A phenylalanine on a helix of Arabidopsis thaliana SKP1-like protein 1A marks this binding site, a hydrophobic surface bordered by charged residues. The binder is a 64-residue minibinder with two helices.

Target: MSAKKIVLKSSDGESFEVEEAVALESQTIAHMVEDDCVDNGVPLPNVTSKILAKVIEYCKRHVEAAASKAEAVEGAATSDDDLKAWDADFMKIDQATLFELILAANYLNIKNLLDLTCQTVADMIKGKTPEEIRTTFNIKNDFTPEEEEEVRRENQWAFE

Starting binder: SKKEKFKALIKIAKIILNKVEEEMLEDAEDDDDDDGGEDIRKELKEIYDVLLEFFFQFLKRLAQ

Folding the sequences together gives this model.
Amino acid sequence: MSAKKIVLKSSDGESFEVEEAVALESQTIAHMVEDDCVDNGVPLPNVTSKILAKVIEYCKRHVEAAASKAEAVEGAATSDDDLKAWDADFMKIDQATLFELILAANYLNIKNLLDLTCQTVADMIKGKTPEEIRTTFNIKNDFTPEEEEEVRRENQWAFE
Amino acid sequence: SKKEKFKALIKIAKIILNKVEEEMLEDAEDDDDDDGGEDIRKELKEIYDVLLEFFFQFLKRLAQ
Repeated sequence: MSAKKIVLKSSDGESFEVEEAVALESQTIAHMVEDDCVDNGVPLPNVTSKILAKVIEYCKRHVEAAASKAEAVEGAATSDDDLKAWDADFMKIDQATLFELILAANYLNIKNLLDLTCQTVADMIKGKTPEEIRTTFNIKNDFTPEEEEEVRRENQWAFE
Repeated sequence: SKKEKFKALIKIAKIILNKVEEEMLEDAEDDDDDDGGEDIRKELKEIYDVLLEFFFQFLKRLAQ
């Protein structure tokens, strides 16, 4: 019996056929599959093909790692260090890709990917002054005082 | 939507800040009362403001 495949459709129209187990790493996609709304593939309007390819790569590796661990006999060498090394290598991406990947992980509700990407940003911030962080992220301070106040007002609910 | 993306970025900023805080407390070594606690909270607030600056600019770039 062949494994079930799910078609994922990126926001820019590219289709990706993946094993169901890989697609189900996303709770958002899992919910769509459960609702049987996938006749023409699962549309992902907030994820470009570039970013979706990275998400699929992550999910495939982690599904593969989980399957290997389940088959391991007692006394087998742990694969957790190998997966950690893979994750570290996976995070060797540019900043724009990293932040888009964070948004995708949040949208797709992939908790371990969200945690990995947020930890990566925290590591980039660690031990830096605010000015060093601004340099790291290439932040231009081009907000007017009025724009800053508007942003703070619009987001007071988030600071509670 | 733009509002939903902004909410997500605020959530993400808080997650990142919590991880930075954990690192700062570990680096303080043996400091369970963190006698520089006001300084750490002040530094975290400054970091949070910088993250928000970045996220607002990131969203402006996406809207273009």

Structures and outcomes alike are computed, not measured, so each change in binding reflects how a prediction model judges that mutant's interface. Every substitution is made in the binder, on the best design so far, called the template.

Q: Do F6Y, I10F and L44G leave affinity intact? On helix 1, F6 rests on target N155 and I10 grazes N155 and A158. L44, on helix 2, has no steady target contact.

A: No, predicted affinity drops, and the template stays. F10 reaches target V151 and N155, but Y6 finds no lasting partner. Glycine may also loosen helix 2, though the three effects cannot be separated.

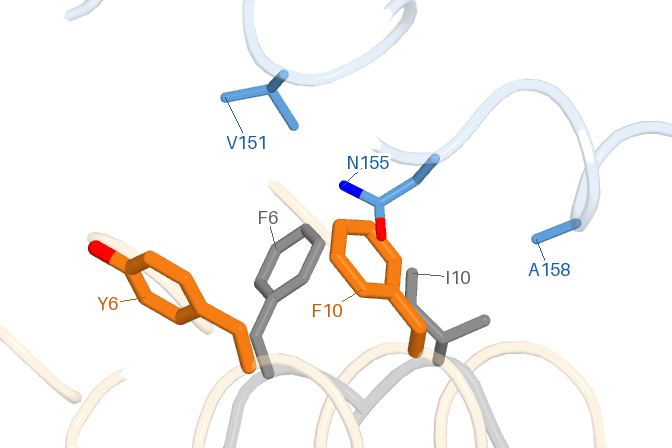
I10F and F6Y near target V151, N155 and A158, with old side chains gray, new ones orange and target residues blue. In every panel, a dashed line is a polar contact in that particular model; the description keeps to bonds found in a majority of the models.

Q: Is binding diminished in the mutant with I15W, K19Q and K60L? I15 lies against target L114 and C118. K19 touches C118 and Q119 and forms a salt bridge with D115, while K60 brushes D142 and F143.

A: Yes, modelled binding is diminished, so the mutant is dropped. W15 sits on target C118 and Q119, L60 meets F143, and Q19 hardly reaches the surface. The bulky tryptophan or the lost lysine contacts could be responsible.

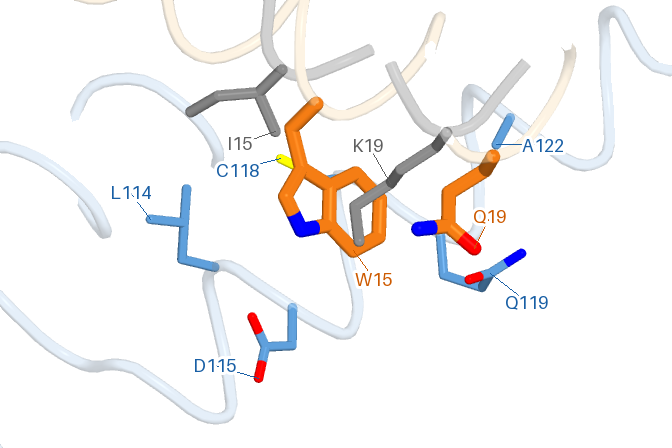
K19Q and I15W beside target L114, D115, C118, Q119 and A122.

Q: I'm worried K7A might wreck binding, though K7 on helix 1 has no steady target partner. Should I be?

A: No, it seems to leave predicted binding alone, and the template stands. A7 also stays clear of the target, so there is probably little to lose.

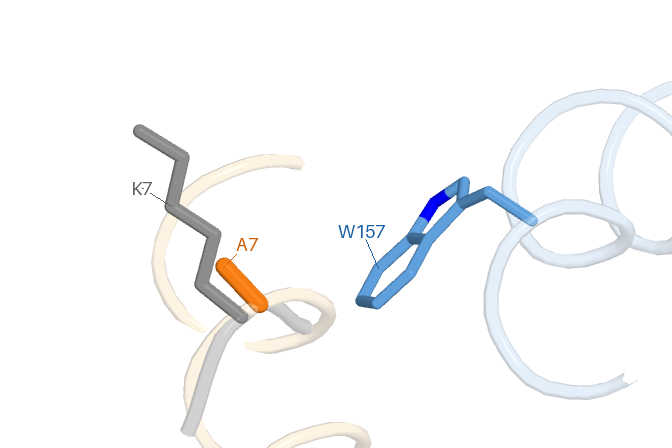
K7A shown with target W157.

Q: If K60I were made, replacing the helix 2 lysine that skims target D142 and F143, would binding suffer?

A: No, it is expected to hold steady. I60 settles against target F143 and V151, but contacts shift elsewhere, perhaps cancelling any gain. The template keeps K60.

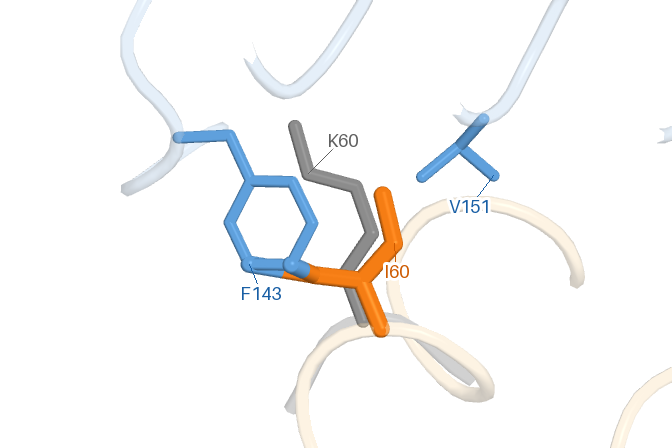
K60I near target F143 and V151, with the old binder superimposed on the new pose.

Q: Does F58K leave affinity intact? This helix 2 ring lies against target F99, E100 and L103.

A: Yes, computed affinity is intact, and the template is unchanged. K58 still touches target F99, so lysine's long hydrocarbon stem may partly stand in for the ring.

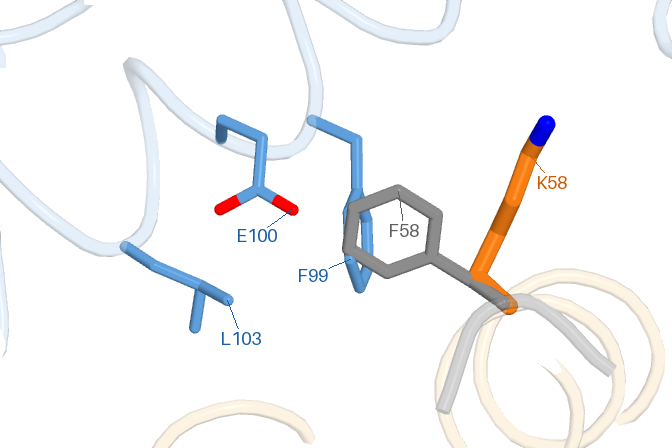
F58K beside target F99, E100 and L103.

Q: Is binding diminished with K7I, K19N and V20F? K7 has no regular partner, K19 pairs with target D115, and V20 nestles against A122 and I125.

A: Yes, predicted binding is greatly diminished, and the mutant is discarded. The model cannot place it reliably, so no contacts explain the result. Crowding by phenylalanine and the shorter reach of asparagine are only guesses.

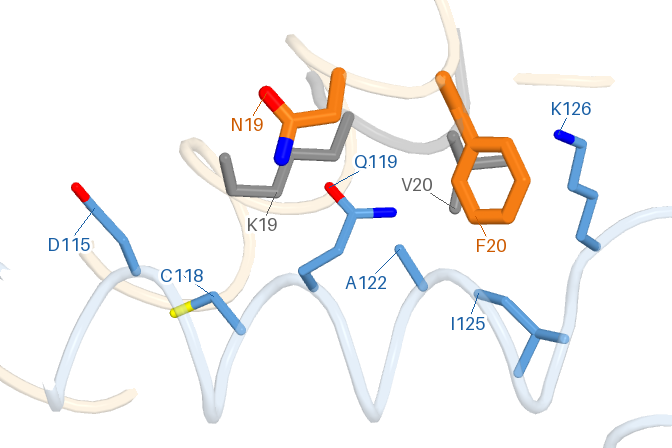
V20F and K19N with target D115, C118, Q119, A122, I125 and K126.

Q: Should I worry about F6N, A8H and K19Q? F6 contacts target N155, A8 just reaches L103 and N106, and K19 spans D115, C118 and Q119.

A: Yes, binding is predicted to worsen, so none is kept. H8 hydrogen-bonds to target N106, but N6 only grazes E150 and E154, and Q19 touches A122 in place of the lysine's partners. Reduced packing at positions 6 and 19 may outweigh the new bond.

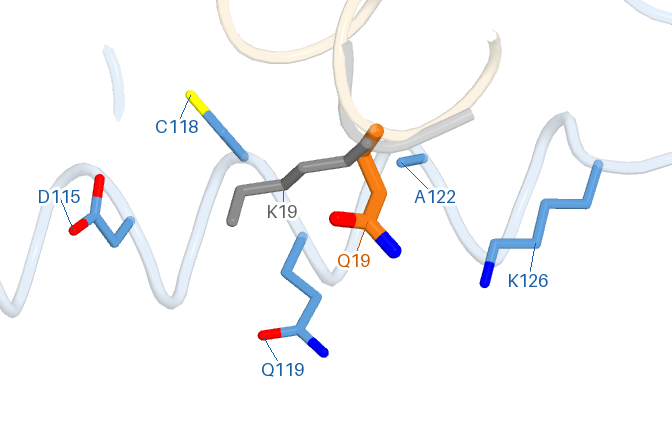
K19Q beside target D115, C118, Q119, A122 and K126.

Q: If K19F, E23D and K60R were made, would binding suffer? K19 and E23 form salt bridges with target D115 and K126 respectively, and K60 lightly touches D142 and F143.

A: No, it holds steady in the model, and the template stays. F19 covers target D115, C118 and Q119, D23 keeps the bridge to K126, and R60 gains one to D142. Packing may matter more than charge at position 19, unless the other substitutions mask a loss.

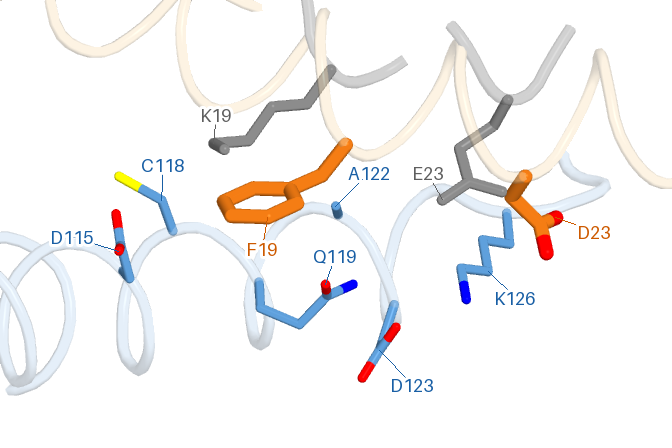
K19F and E23D near target D115, C118, Q119, D123 and K126.

Q: Do E53Q, F54W and F58M, all on helix 2, leave affinity intact? E53 pairs with target R134, F54 sits among F99, F137 and I139, and F58 meets F99, E100 and L103.

A: Predicted affinity actually increases, and this mutant becomes the template. Q53 hydrogen-bonds to target R134 and touches F143, W54 keeps the old ring's partners and adds V121, and M58 lies on A96 and F99. The larger ring plausibly fills the hydrophobic pocket better, but no mutant tests it alone.

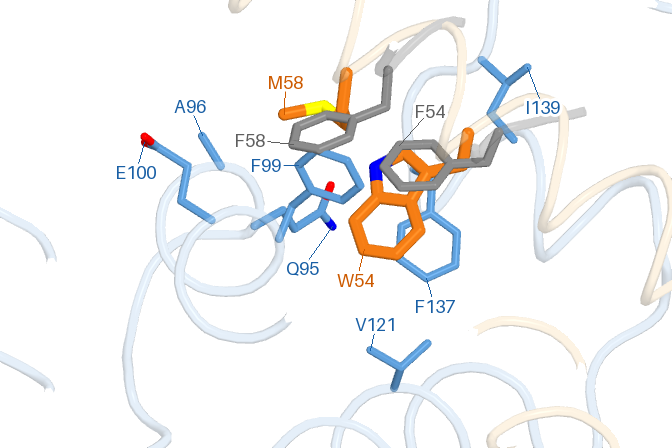
F54W and F58M among target A96, F99, V121, F137 and I139.

Q: Is binding diminished in the I12E mutant? In the new template, I12 on helix 1 rests on target I102 and N106.

A: Yes, computed binding is diminished, so I12 stays. E12 keeps both partners, hydrogen-bonds to N106 and reaches L114 and C118. Burying a charge among largely nonpolar residues probably costs more than these contacts repay.

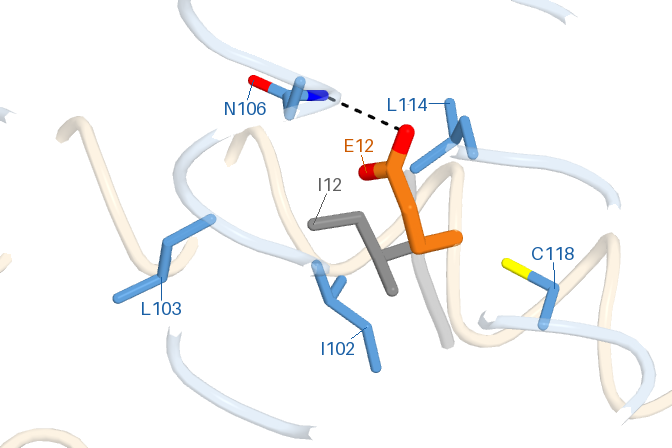
I12E amid target I102, L103, N106, L114 and C118.

Q: I'm worried about L52W, since L52 on helix 2 leans on target V151. Should I be?

A: No, it is predicted to enhance binding, and W52 joins the template. The tryptophan has no steady target contact, so its own interactions do not explain the gain. Changes elsewhere, including a hydrogen bond from binder K19 to target Q119, suggest an indirect effect.

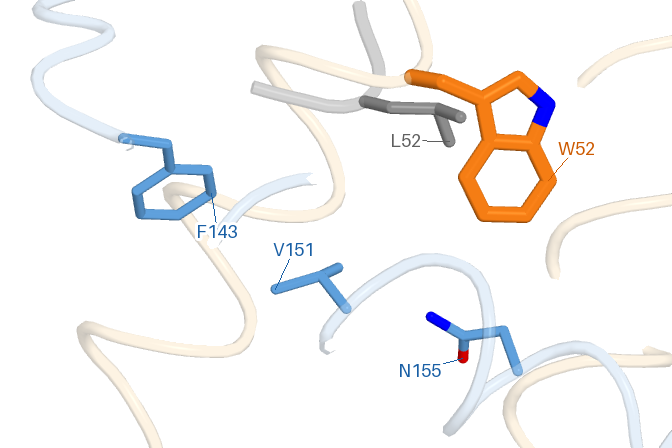
L52W shown with target F143, V151 and N155.

Q: If I15M, E23A and V50L were made, would binding suffer? I15 touches target L114 and C118, E23 touches K126, and V50 lies against P130, I133 and R134.

A: No, modelled binding improves, and all three enter the template. M15 and A23 keep the same partners, while L50 extends its reach to target I139. Nearby, binder D49 pairs with target R152, and binder W52 meets target F143. Fuller packing by leucine is a reasonable explanation, though the credit belongs to the set.

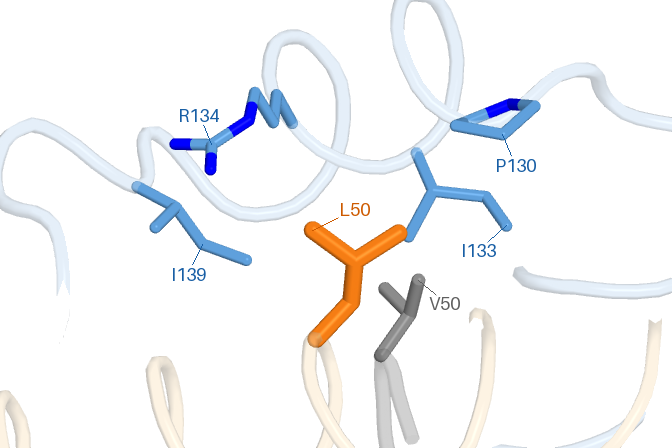
V50L beside target P130, I133, R134 and I139.

Q: Does R41K leave affinity intact? R41, on helix 2, only brushes target A158 and F159.

A: Yes, predicted affinity is intact, and the template keeps R41. K41 makes no lasting target contact, which suggests the arginine's light touch contributes little.

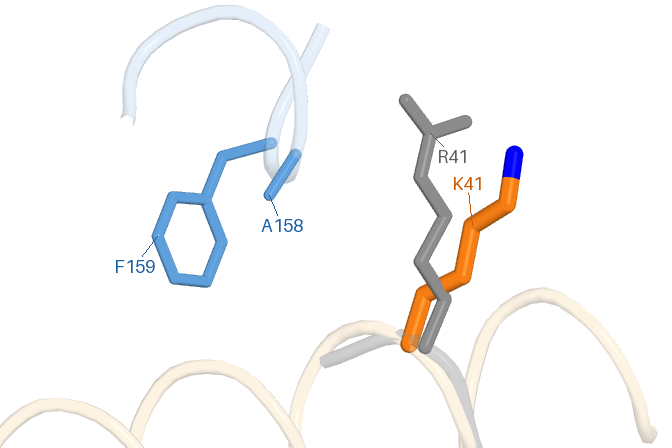
R41K shown with target A158 and F159.

Q: Is binding diminished by R41I, which removes the charge from that same spot near target A158 and F159?

A: No, it is undiminished in the model, and the template stands. I41 also finds no steady partner, so charge seems unimportant here.

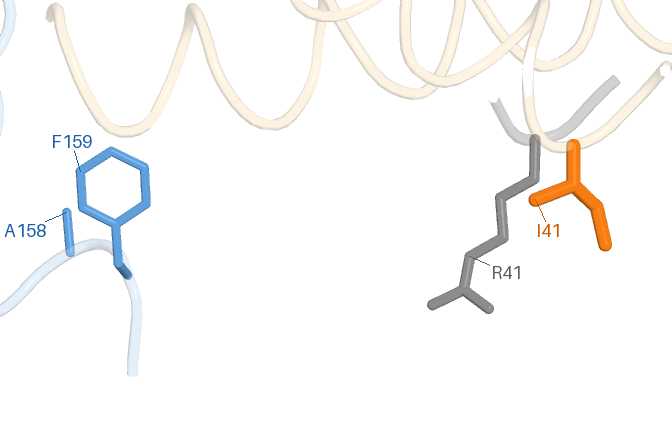
R41I shown with target A158 and F159.

The best design carries I15M, E23A, V50L, L52W, E53Q, F54W and F58M. Its interface is confidently modelled, and it is predicted to bind far better than the starting binder.

Final binder: SKKEKFKALIKIAKMILNKVEEAMLEDAEDDDDDDGGEDIRKELKEIYDLLWQWFFQMLKRLAQ

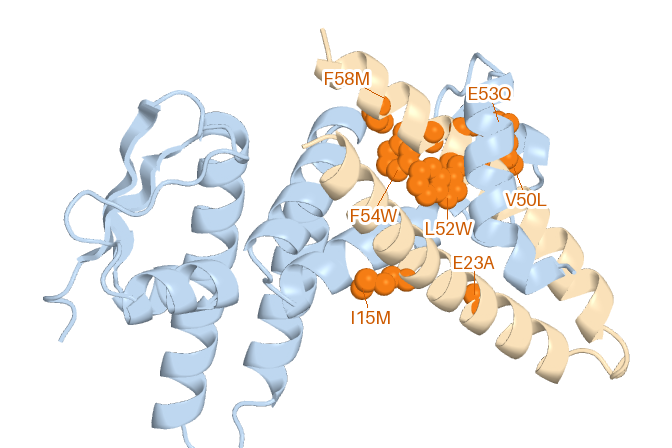
The final complex, with the target pale blue, the binder pale orange and side chains that differ from the start as orange spheres.

The predictions favor hydrophobic faces on both binder helices. On helix 1, nonpolar side chains at 12, 15, 16 and 20 cover target I102, L114, C118, V121, A122 and I125. Position 19 suits a side chain that lies along target D115, C118 and Q119, as lysine and phenylalanine do. On helix 2, the favored combination has leucine at 50, tryptophan at 52 and 54, and methionine at 58, engaging target F99, I133, F137, I139 and F143. Polar residues complete the interface, with binder K11, D49 and Q53 meeting target N106, R152 and R134 respectively.

Binder positions 7, 41 and 60 appear tolerant. The predictions argue against a negative charge at 12. Less certainly, because these appear only in combinations, they also disfavor glutamine or asparagine at 19, large rings at 15 or 20, replacing F6, and glycine within helix 2.